Student: The target is a CDI immunity protein domain-containing protein from Coriobacteriia, perhaps one domain of it: MKKMQIVLDEEKVLREGMHDLDKMQALIDEILVDEGKLVKGENGFYYPNDYEDGFVAFMSSALILSDYDWFLDNVDTWLWYNSDDYPEDACVEDAKEFFLRNRRKTA
The binder is a nanobody, numbered straight along its chain, and it starts as: EVQLVESGGGLVQPGGSLRLSCAASGSNLSPIFMAWYRQAPGKGRELVAGIDDKGTILYADSVKGRFTISRDNAKNTLYLQMNSLRPEDTAVYYCAFFIQLSGRFSMELYWGQGTLVTVSS

Modelled complex:
Amino acid sequence: MKKMQIVLDEEKVLREGMHDLDKMQALIDEILVDEGKLVKGENGFYYPNDYEDGFVAFMSSALILSDYDWFLDNVDTWLWYNSDDYPEDACVEDAKEFFLRNRRKTA
Amino acid sequence: EVQLVESGGGLVQPGGSLRLSCAASGSNLSPIFMAWYRQAPGKGRELVAGIDDKGTILYADSVKGRFTISRDNAKNTLYLQMNSLRPEDTAVYYCAFFIQLSGRFSMELYWGQGTLVTVSS
């Protein structure tokens, strides 16, 4: 896995008023960067750390995020980029759709 | 249908050891990622250790040097050797498997039911 993108649904978060947008982003970064050892880039992208294989770090962190209702209910874009021959053969998977489907199996 | 069964939890004194096992039922499984997570009362679920199909391992900082994740591919079984246990390791431990289907980017996620580890004098 080469990179992952996470973008919160800011309009929904602000409209509903249930959560603080900055605090949500800080929690995401705590899980992905501080605990998950990923490197944060621009536009909601997260990349593997030079010290560790990105796949294990991505999958480990994704499972934690998927356990939080505040995250699944409010993420707009959650994409996994897994490409062997980027950019022509890039594979992009919708992680939000995957975890929403699998949410019923774990309940 | 794939089912995960954890075992090996129990009550142990600080400084003790336990070995957790997570066995996947089924044939012709292709696990691409396996991990142990834990959840203490009143807290969120956290990573303990993960391992992928290439053998790459990630440990949480809190367990590094004390815990060892391993797997037996022939038995589709994941292990966690826990040494030098501390009271803060008290939690329900869960295993998770991502299993690849049909050689495509289709995956299925399975969780075990959990096994309780209590570290107390």
Where on the target does it sit?

Tutor: Mostly on two helices. One offers F55, V56, A57, M59, S60, L63 and I64, with D67 at its far end; the other offers F98, F99, R101 and N102. Strand residues W80 and E93 lie alongside, and K37 is in a nearby loop. So the surface is largely greasy, with charges around it. The structures and the effects of every swap are computed from the modelled interface; none of this is measured in an experiment.

Student: The first mutant swaps L to F at position 58, in CDR2. What does L58 do beforehand?

Tutor: It packs against the target's V56 and A57. The swap is predicted to weaken binding, so the parent sequence stays as it is. F58 still reaches V56 but trades A57 for S60, while the binder's Y37 loses I64 and its D61 loses a salt bridge with K37. The larger ring probably fits less neatly here.

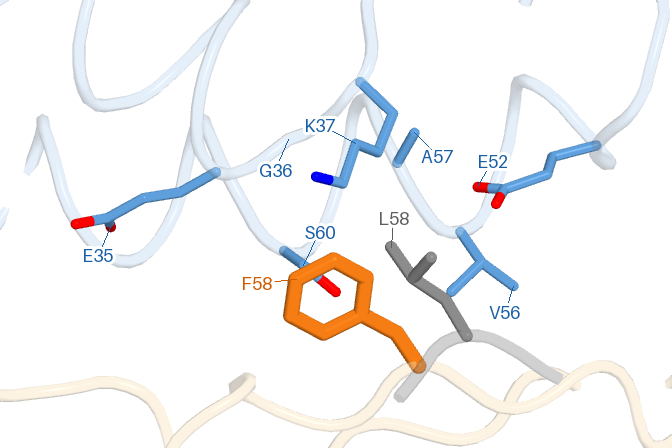
L58F in close-up, with the old side chain gray, the new one orange and target residues including V56, A57 and S60 blue. The close-ups each come from a single predicted structure, whose polar contacts are dashed; the text counts only contacts that most of the models share.

Student: What about D to I at position 52, also in CDR2?

Tutor: D52 lies against the target's F55 and V56, with the like-charged D53 close by. Losing it is predicted to be very harmful, and the parent sequence is kept. The model of this mutant is too uncertain to give contacts. Removing the acid's charge and polarity may be the problem, even with D53 so near.

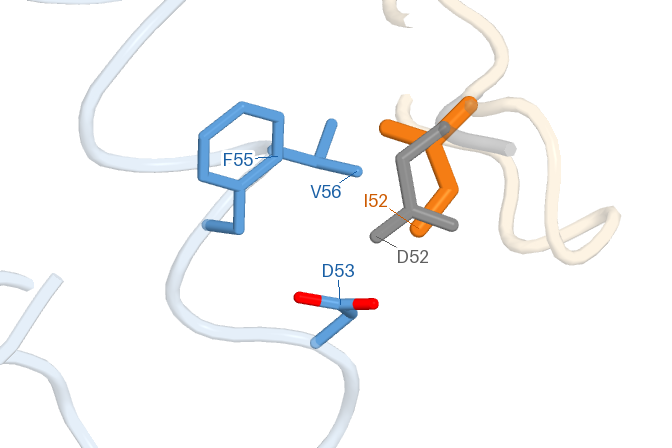
D52I in close-up, beside the target's D53, F55 and V56.

Student: Back to position 58, this time L to V. Does a smaller side chain do better against V56 and A57?

Tutor: No, predicted binding is weaker again, and the parent sequence stands. V58 keeps V56 but gives up A57. Elsewhere, the binder's Y37 loses I64, and the salt bridges from R45 to D67 and from D61 to K37 disappear. Valine probably offers too little greasy surface.

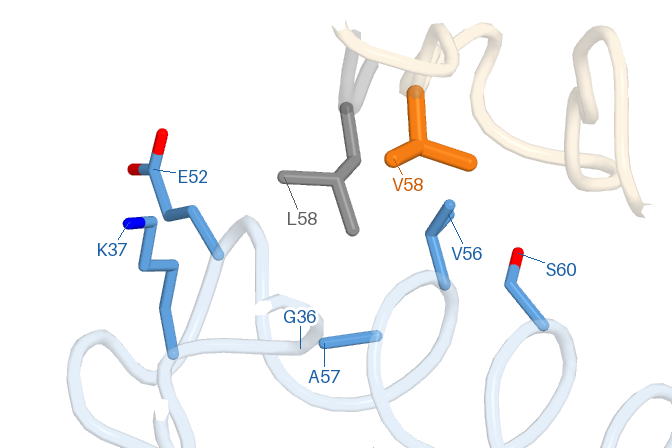
L58V in close-up, near the target's V56, A57 and S60.

Student: The next mutant makes three swaps: I to V at position 51, D to K at 52 and M to K at 107.

Tutor: In the parent sequence I51 only grazes the target's V56, D52 rests on F55 and V56, and M107, in CDR3, packs against M59 and W80. Together the swaps are predicted to weaken binding severely, so none is carried forward. No dependable pose emerges to show new contacts. A charged lysine in place of greasy M107 is a plausible cost, but the three effects can't be separated.

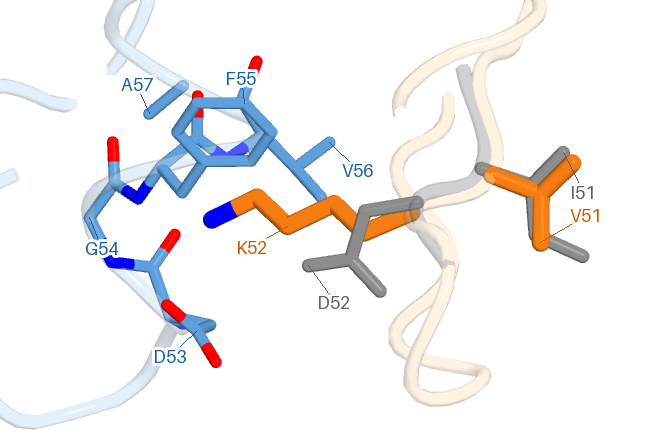
I51V and D52K, laid onto the earlier design's pose near the target's D53, F55 and V56.

Student: And F to A at position 33, D to L at 52 and F to Y at 98, all together?

Tutor: F33, in CDR1, spans the target's F55, V56, M59, S60 and L63. The binder's F98, in CDR3, sits against the target's M59, L63, F98 and F99, and D52 touches F55 and V56. This mutant is predicted to bind far more weakly, and the parent sequence remains. Its contacts can't be read with any trust. Shrinking F33 to alanine would remove much greasy surface, though the blame could be shared.

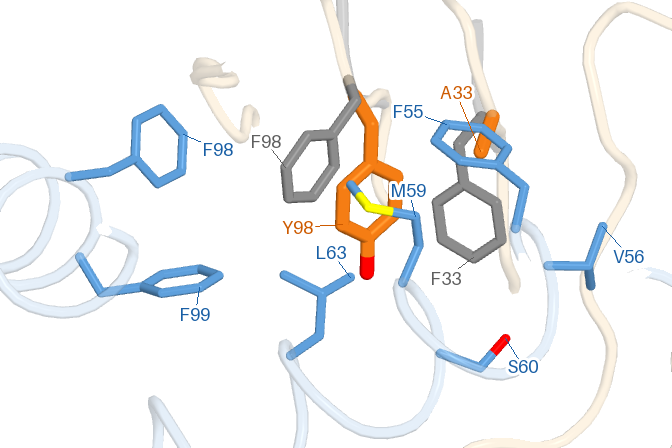
F33A and F98Y, laid onto the earlier design's pose near the target's F55, M59, L63, F98 and F99.

Student: Now G to I at position 50, L to F at 58 and F to Y at 105.

Tutor: G50 skims the target's V56 and S60, L58 covers V56 and A57, and F105 packs on E93. The set is predicted to be harmful, so the parent sequence is unchanged. The whole binder shifts: I50 meets M59, F58 meets S60, and Y105 meets Y86 and C91. Y37 loses its hydrogen bond to the backbone of S60, and D61 ends up near the like-charged E35. Added bulk at position 50 may help push the binder away, but that is only a guess.

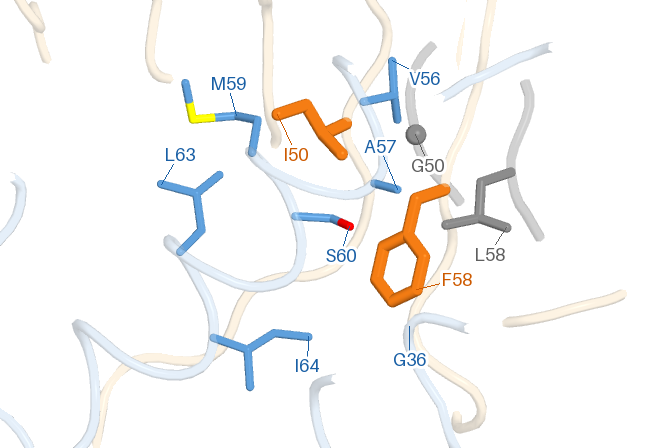
G50I and L58F in close-up, near the target's V56, M59, S60 and L63.

Student: What happens with T to K at position 56, L to K at 58 and L to W at 109?

Tutor: T56 touches the target's V56, L58 touches V56 and A57, and L109, in CDR3, packs against L63, F98 and F99. Predicted binding is about level, so the parent sequence isn't replaced. K56 now lies against D53, K58 forms a salt bridge with E52, and W109 keeps all of L109's partners. The opposite charges may offset the greasy contact lost at position 58.

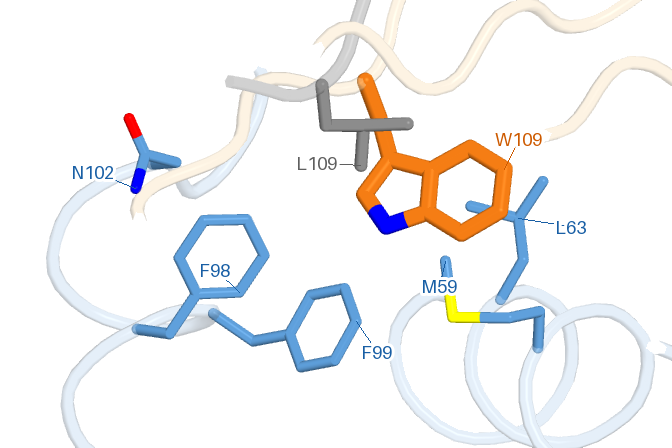
L109W in close-up, near the target's L63, F98, F99 and N102.

Student: And L to F at position 58, F to L at 98 and L to F at 109?

Tutor: In the parent sequence L58 packs on the target's V56 and A57, the binder's F98 on M59, L63, F98 and F99, and L109 on L63, F98 and F99. This combination is predicted to be harmless but no improvement, and it isn't carried forward. F58 spreads onto G36 and K37, L98 keeps only M59, and F109 adds N102. All three new side chains are still greasy, which probably explains why so little changes.

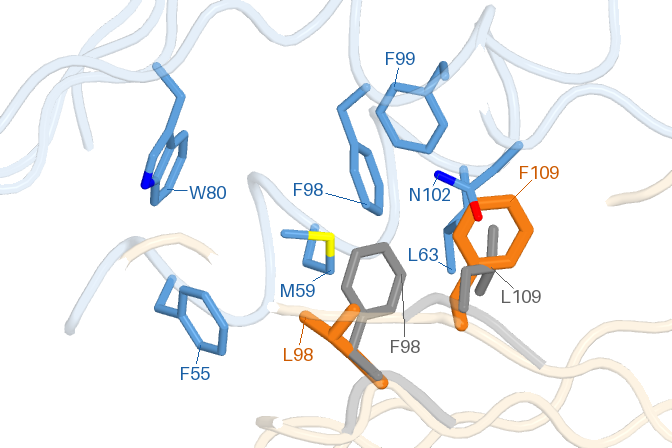
F98L and L109F in close-up, near the target's M59, L63, F98 and F99.

Student: Next, F to N at position 33, A to W at 96 and F to Y at 105.

Tutor: F33 has the broad greasy contact from F55 to L63 on the target, A96 just brushes L63, and F105 packs on E93. Predicted binding is much weaker, and the parent sequence stays. The pose is too doubtful to interpret. Polar asparagine is a poor match for the greasy surface under position 33, but the other two swaps may also contribute.

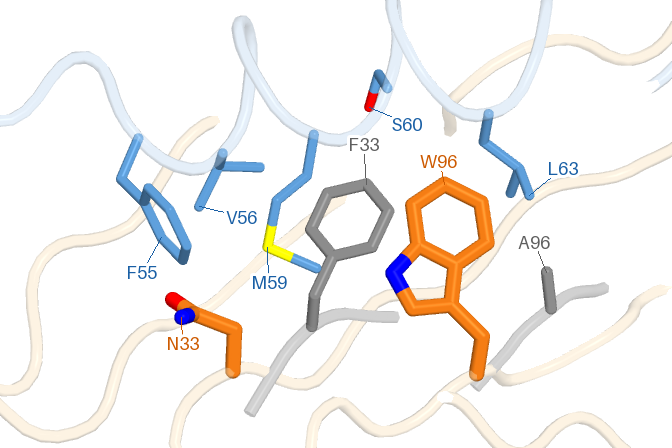
F33N and A96W in close-up, near the target's F55, V56, M59, S60 and L63.

Student: How about G to P at position 50, D to G at 52 and L to P at 109?

Tutor: G50 grazes V56 and S60 on the target, D52 packs on F55 and V56, and L109 on L63, F98 and F99. The mutant is predicted to be badly harmful, so the parent sequence holds. Again there is no trustworthy pose. Proline stiffens a backbone, and two of them in the binding loops may distort their shape.

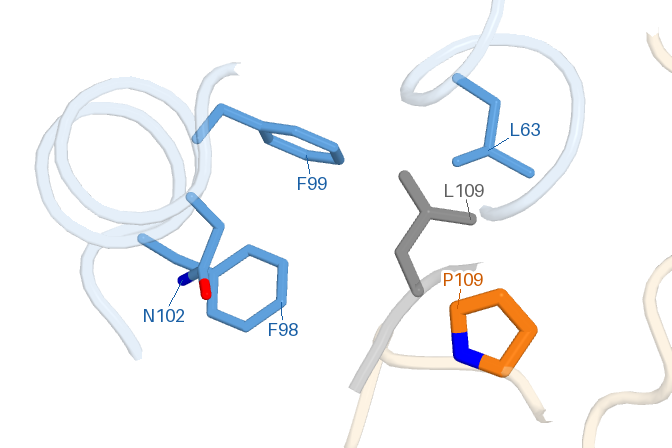
L109P in close-up, near the target's L63, F98, F99 and N102.

Student: Then I to A at position 32, R to E at 104 and M to S at 107.

Tutor: I32 packs on the target's F55, R104 has no lasting contact, and M107 packs on M59 and W80. Together these swaps are predicted to strengthen binding, and the mutant becomes the new parent sequence. A32 still meets F55, E104 has no settled partner yet, and S107 only skims F98 and N102. D52 is no longer crowded by D53, but the binder's F98 loses the target's L63 and F99. These contacts don't explain the gain, and no single swap can claim it.

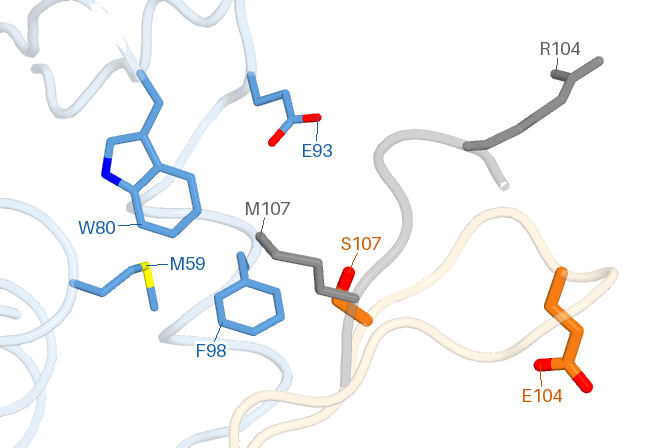
R104E and M107S in close-up, near the target's M59, W80, E93 and F98.

Student: On that new parent sequence, what do A to F at position 32, G to V at 50 and E to V at 108 do?

Tutor: A32 touches the target's F55, G50 barely meets V56 and S60, and E108 lightly touches F98 and N102. The trio is predicted to weaken binding greatly, and it is dropped. No reliable contacts can be read. Extra bulk at positions 32 and 50 may be hard to fit, though the model can't show it.

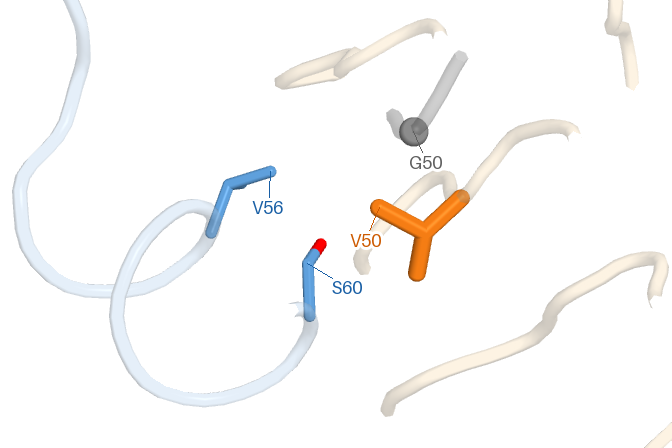
G50V in close-up, near the target's V56 and S60.

Student: And F to L at position 33, L to F at 58 and A to G at 96?

Tutor: F33 still spans F55, V56, M59, S60 and L63 on the target, L58 holds V56 and A57, and A96 brushes L63. Predicted binding is far weaker, so the parent sequence is kept. L33 reaches only V56 and M59, F58 adds D53, and G96 touches nothing steadily. The loss of an aromatic ring at position 33 is a likely part of the cost.

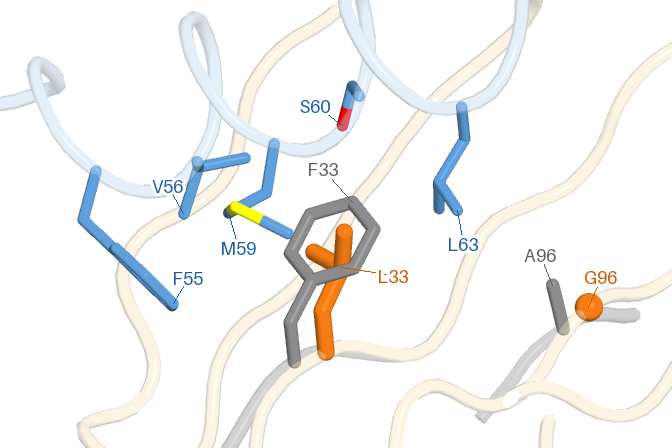
F33L and A96G in close-up, near the target's F55, V56, M59, S60 and L63.

Student: Now P to A at position 31, F to Y at 33 and F to L at 98.

Tutor: P31 has no steady contact, F33 has its broad patch, and the binder's F98 packs on the target's M59 and F98. This mutant is predicted to bind more tightly and becomes the parent sequence. Y33 keeps F55, V56, M59 and S60, gives up L63 and gains a hydrogen bond to S60. L98 touches its neighbors only lightly, and L58 loses V56. Tyrosine probably suits a greasy site with a polar serine in it, but the three swaps aren't separated.

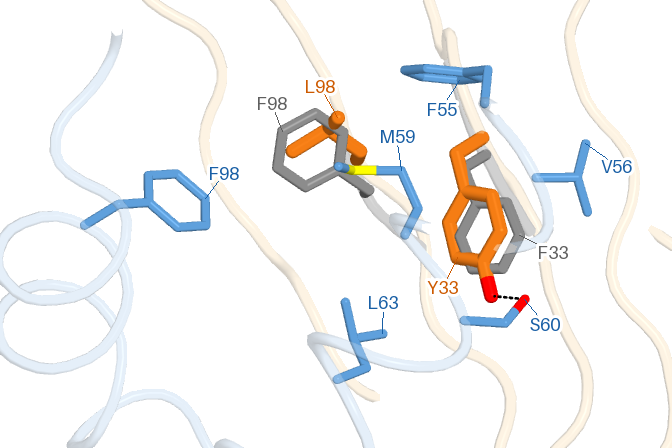
F33Y and F98L in close-up, near the target's F55, V56, M59, S60 and L63.

Student: What does S to R at position 30 do, alone?

Tutor: S30, in CDR1, has no steady contact with the target. The swap is predicted to be neutral, so the parent sequence doesn't change. R30 finds no partner either, which fits the lack of effect.

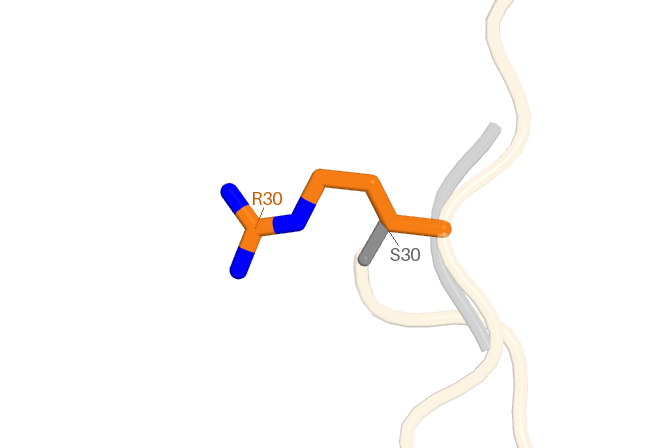
S30R in close-up, where no target residue is close enough to be drawn.

Student: And L to F at position 58, L to I at 98 and L to G at 109?

Tutor: L58 now packs on the target's A57, and L98 lightly touches F55, M59 and F98. L109 packs on L63, F98, F99 and N102, and its backbone hydrogen-bonds to N102. Predicted binding falls sharply, and the parent sequence stays. The binder shifts, G109 only grazes F98 and N102, and Y37 loses its hydrogen bond to the backbone of S60. Glycine has no side chain to fill the greasy site, a likely but unproven cause.

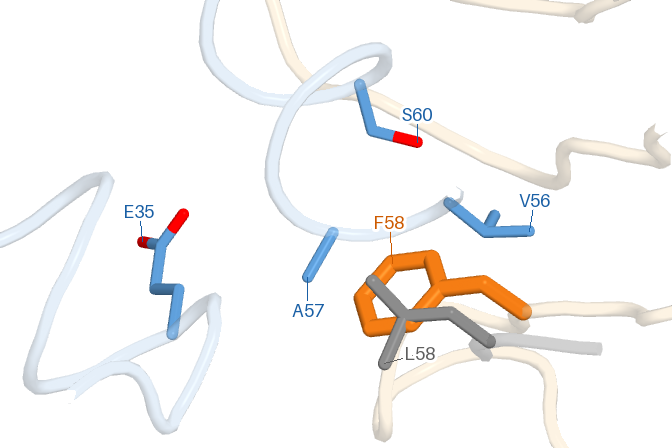
L58F in close-up, near the target's E35, V56, A57 and S60.

Student: What of D to E at position 52, L to I at 58 and S to T at 107?

Tutor: D52 packs on the target's F55 and V56, L58 on A57, and S107 just touches F98. The set is predicted to be harmful, and the parent sequence is retained. Yet E52 keeps both partners, I58 adds V56, and T107 also brushes R101. The contacts don't explain this loss.

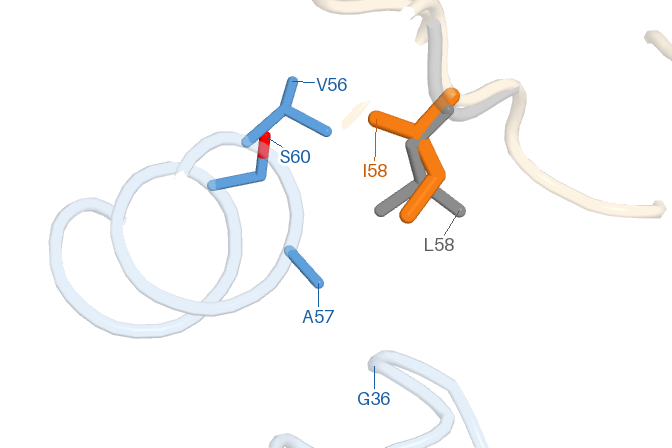
L58I in close-up, near the target's G36, V56, A57 and S60.

Student: Does L to A at position 109, by itself, isolate that residue's role?

Tutor: Yes. L109 has its packing on the target's L63, F98, F99 and N102, plus the backbone hydrogen bond to N102. The single swap is predicted to weaken binding, so it is rejected. A109 holds only F98. Y33 regains L63, L98 packs on M59 and E104 reaches Y86, but these don't make up for it. The smaller side chain probably buries too little greasy surface.

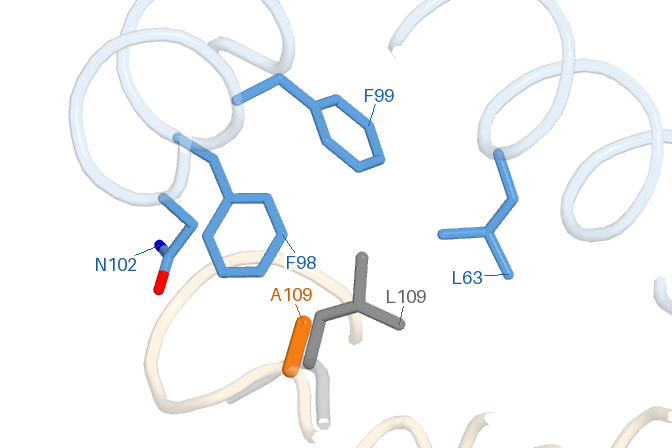
L109A in close-up, near the target's L63, F98, F99 and N102.

Student: And L to G at position 101, in CDR3?

Tutor: L101 makes no steady contact with the target. Even so, the swap is predicted to be helpful, and it enters the parent sequence. G101 touches nothing itself, but Y33 packs on L63, L58 on V56 and L98 on M59. Y33 loses F55, and D61 loses its salt bridge with K37. Glycine may let the loop settle differently, an indirect effect.

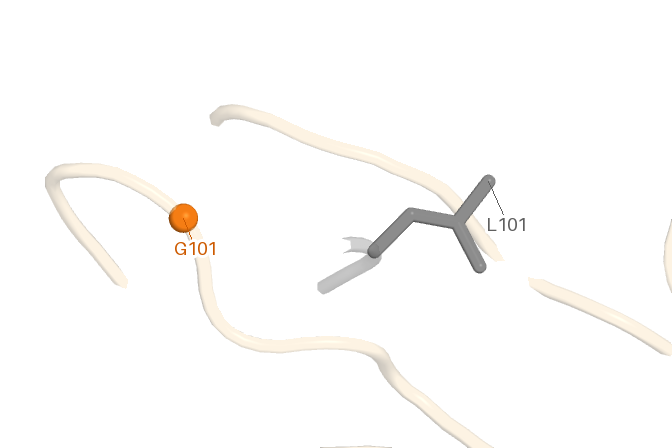
L101G in close-up, with the old binder laid onto the new pose and no target residue close enough to be drawn.

Student: Which design is best overall, then?

Tutor: The one with L101G, which also carries I32A, R104E, M107S, P31A, F33Y and F98L. Its predicted binding is much stronger than the start's, though real binding is untested. Its sequence is: EVQLVESGGGLVQPGGSLRLSCAASGSNLSAAYMAWYRQAPGKGRELVAGIDDKGTILYADSVKGRFTISRDNAKNTLYLQMNSLRPEDTAVYYCAFLIQGSGEFSSELYWGQGTLVTVSS

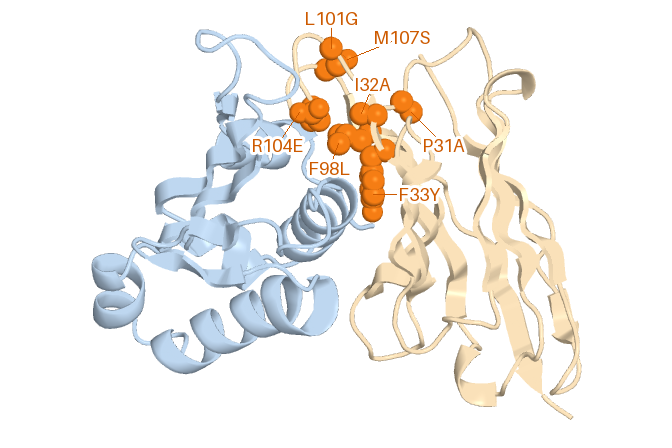
The whole final complex, with the target pale blue, the binder pale orange and the changed side chains as orange spheres.

Student: So what does this target want from a binder?

Tutor: The predictions favor an aromatic side chain at position 33, over the target's V56, M59, S60 and L63. Tyrosine, which adds a hydrogen bond to S60, came in with a gain; alanine, asparagine and leucine all came in with large losses, though always in company.

Position 109 needs greasy bulk against L63, F98 and F99. Alanine alone is worse, phenylalanine and tryptophan appear in mutants that hold level, and glycine and proline appear in poor ones. At position 58, leucine is the safest choice: phenylalanine and valine each weaken predicted binding alone, although phenylalanine and lysine are tolerated in some combinations.

Keep D52. Isoleucine alone is very harmful there, and every mutant that changes this residue does worse, even the one with glutamate. Keep G50 small too, since each mutant that enlarges it loses, though never on its own.

In the final model, E104 hydrogen-bonds to the target's W80, N82 and Y86, despite having acidic D85 and E93 nearby. Beside it, F105 packs among M59, W80, F98 and F99, and its backbone hydrogen-bonds to E93. That favors a polar, acidic residue next to an aromatic one, but R104E was never tested alone.

Finally, look beyond direct contacts. S30R changes nothing, while L101G helps without touching the target. Avoid small or polar side chains over the greasy helices, bulk at position 50 and proline in the binding loops, and treat any lesson drawn from combined swaps as provisional.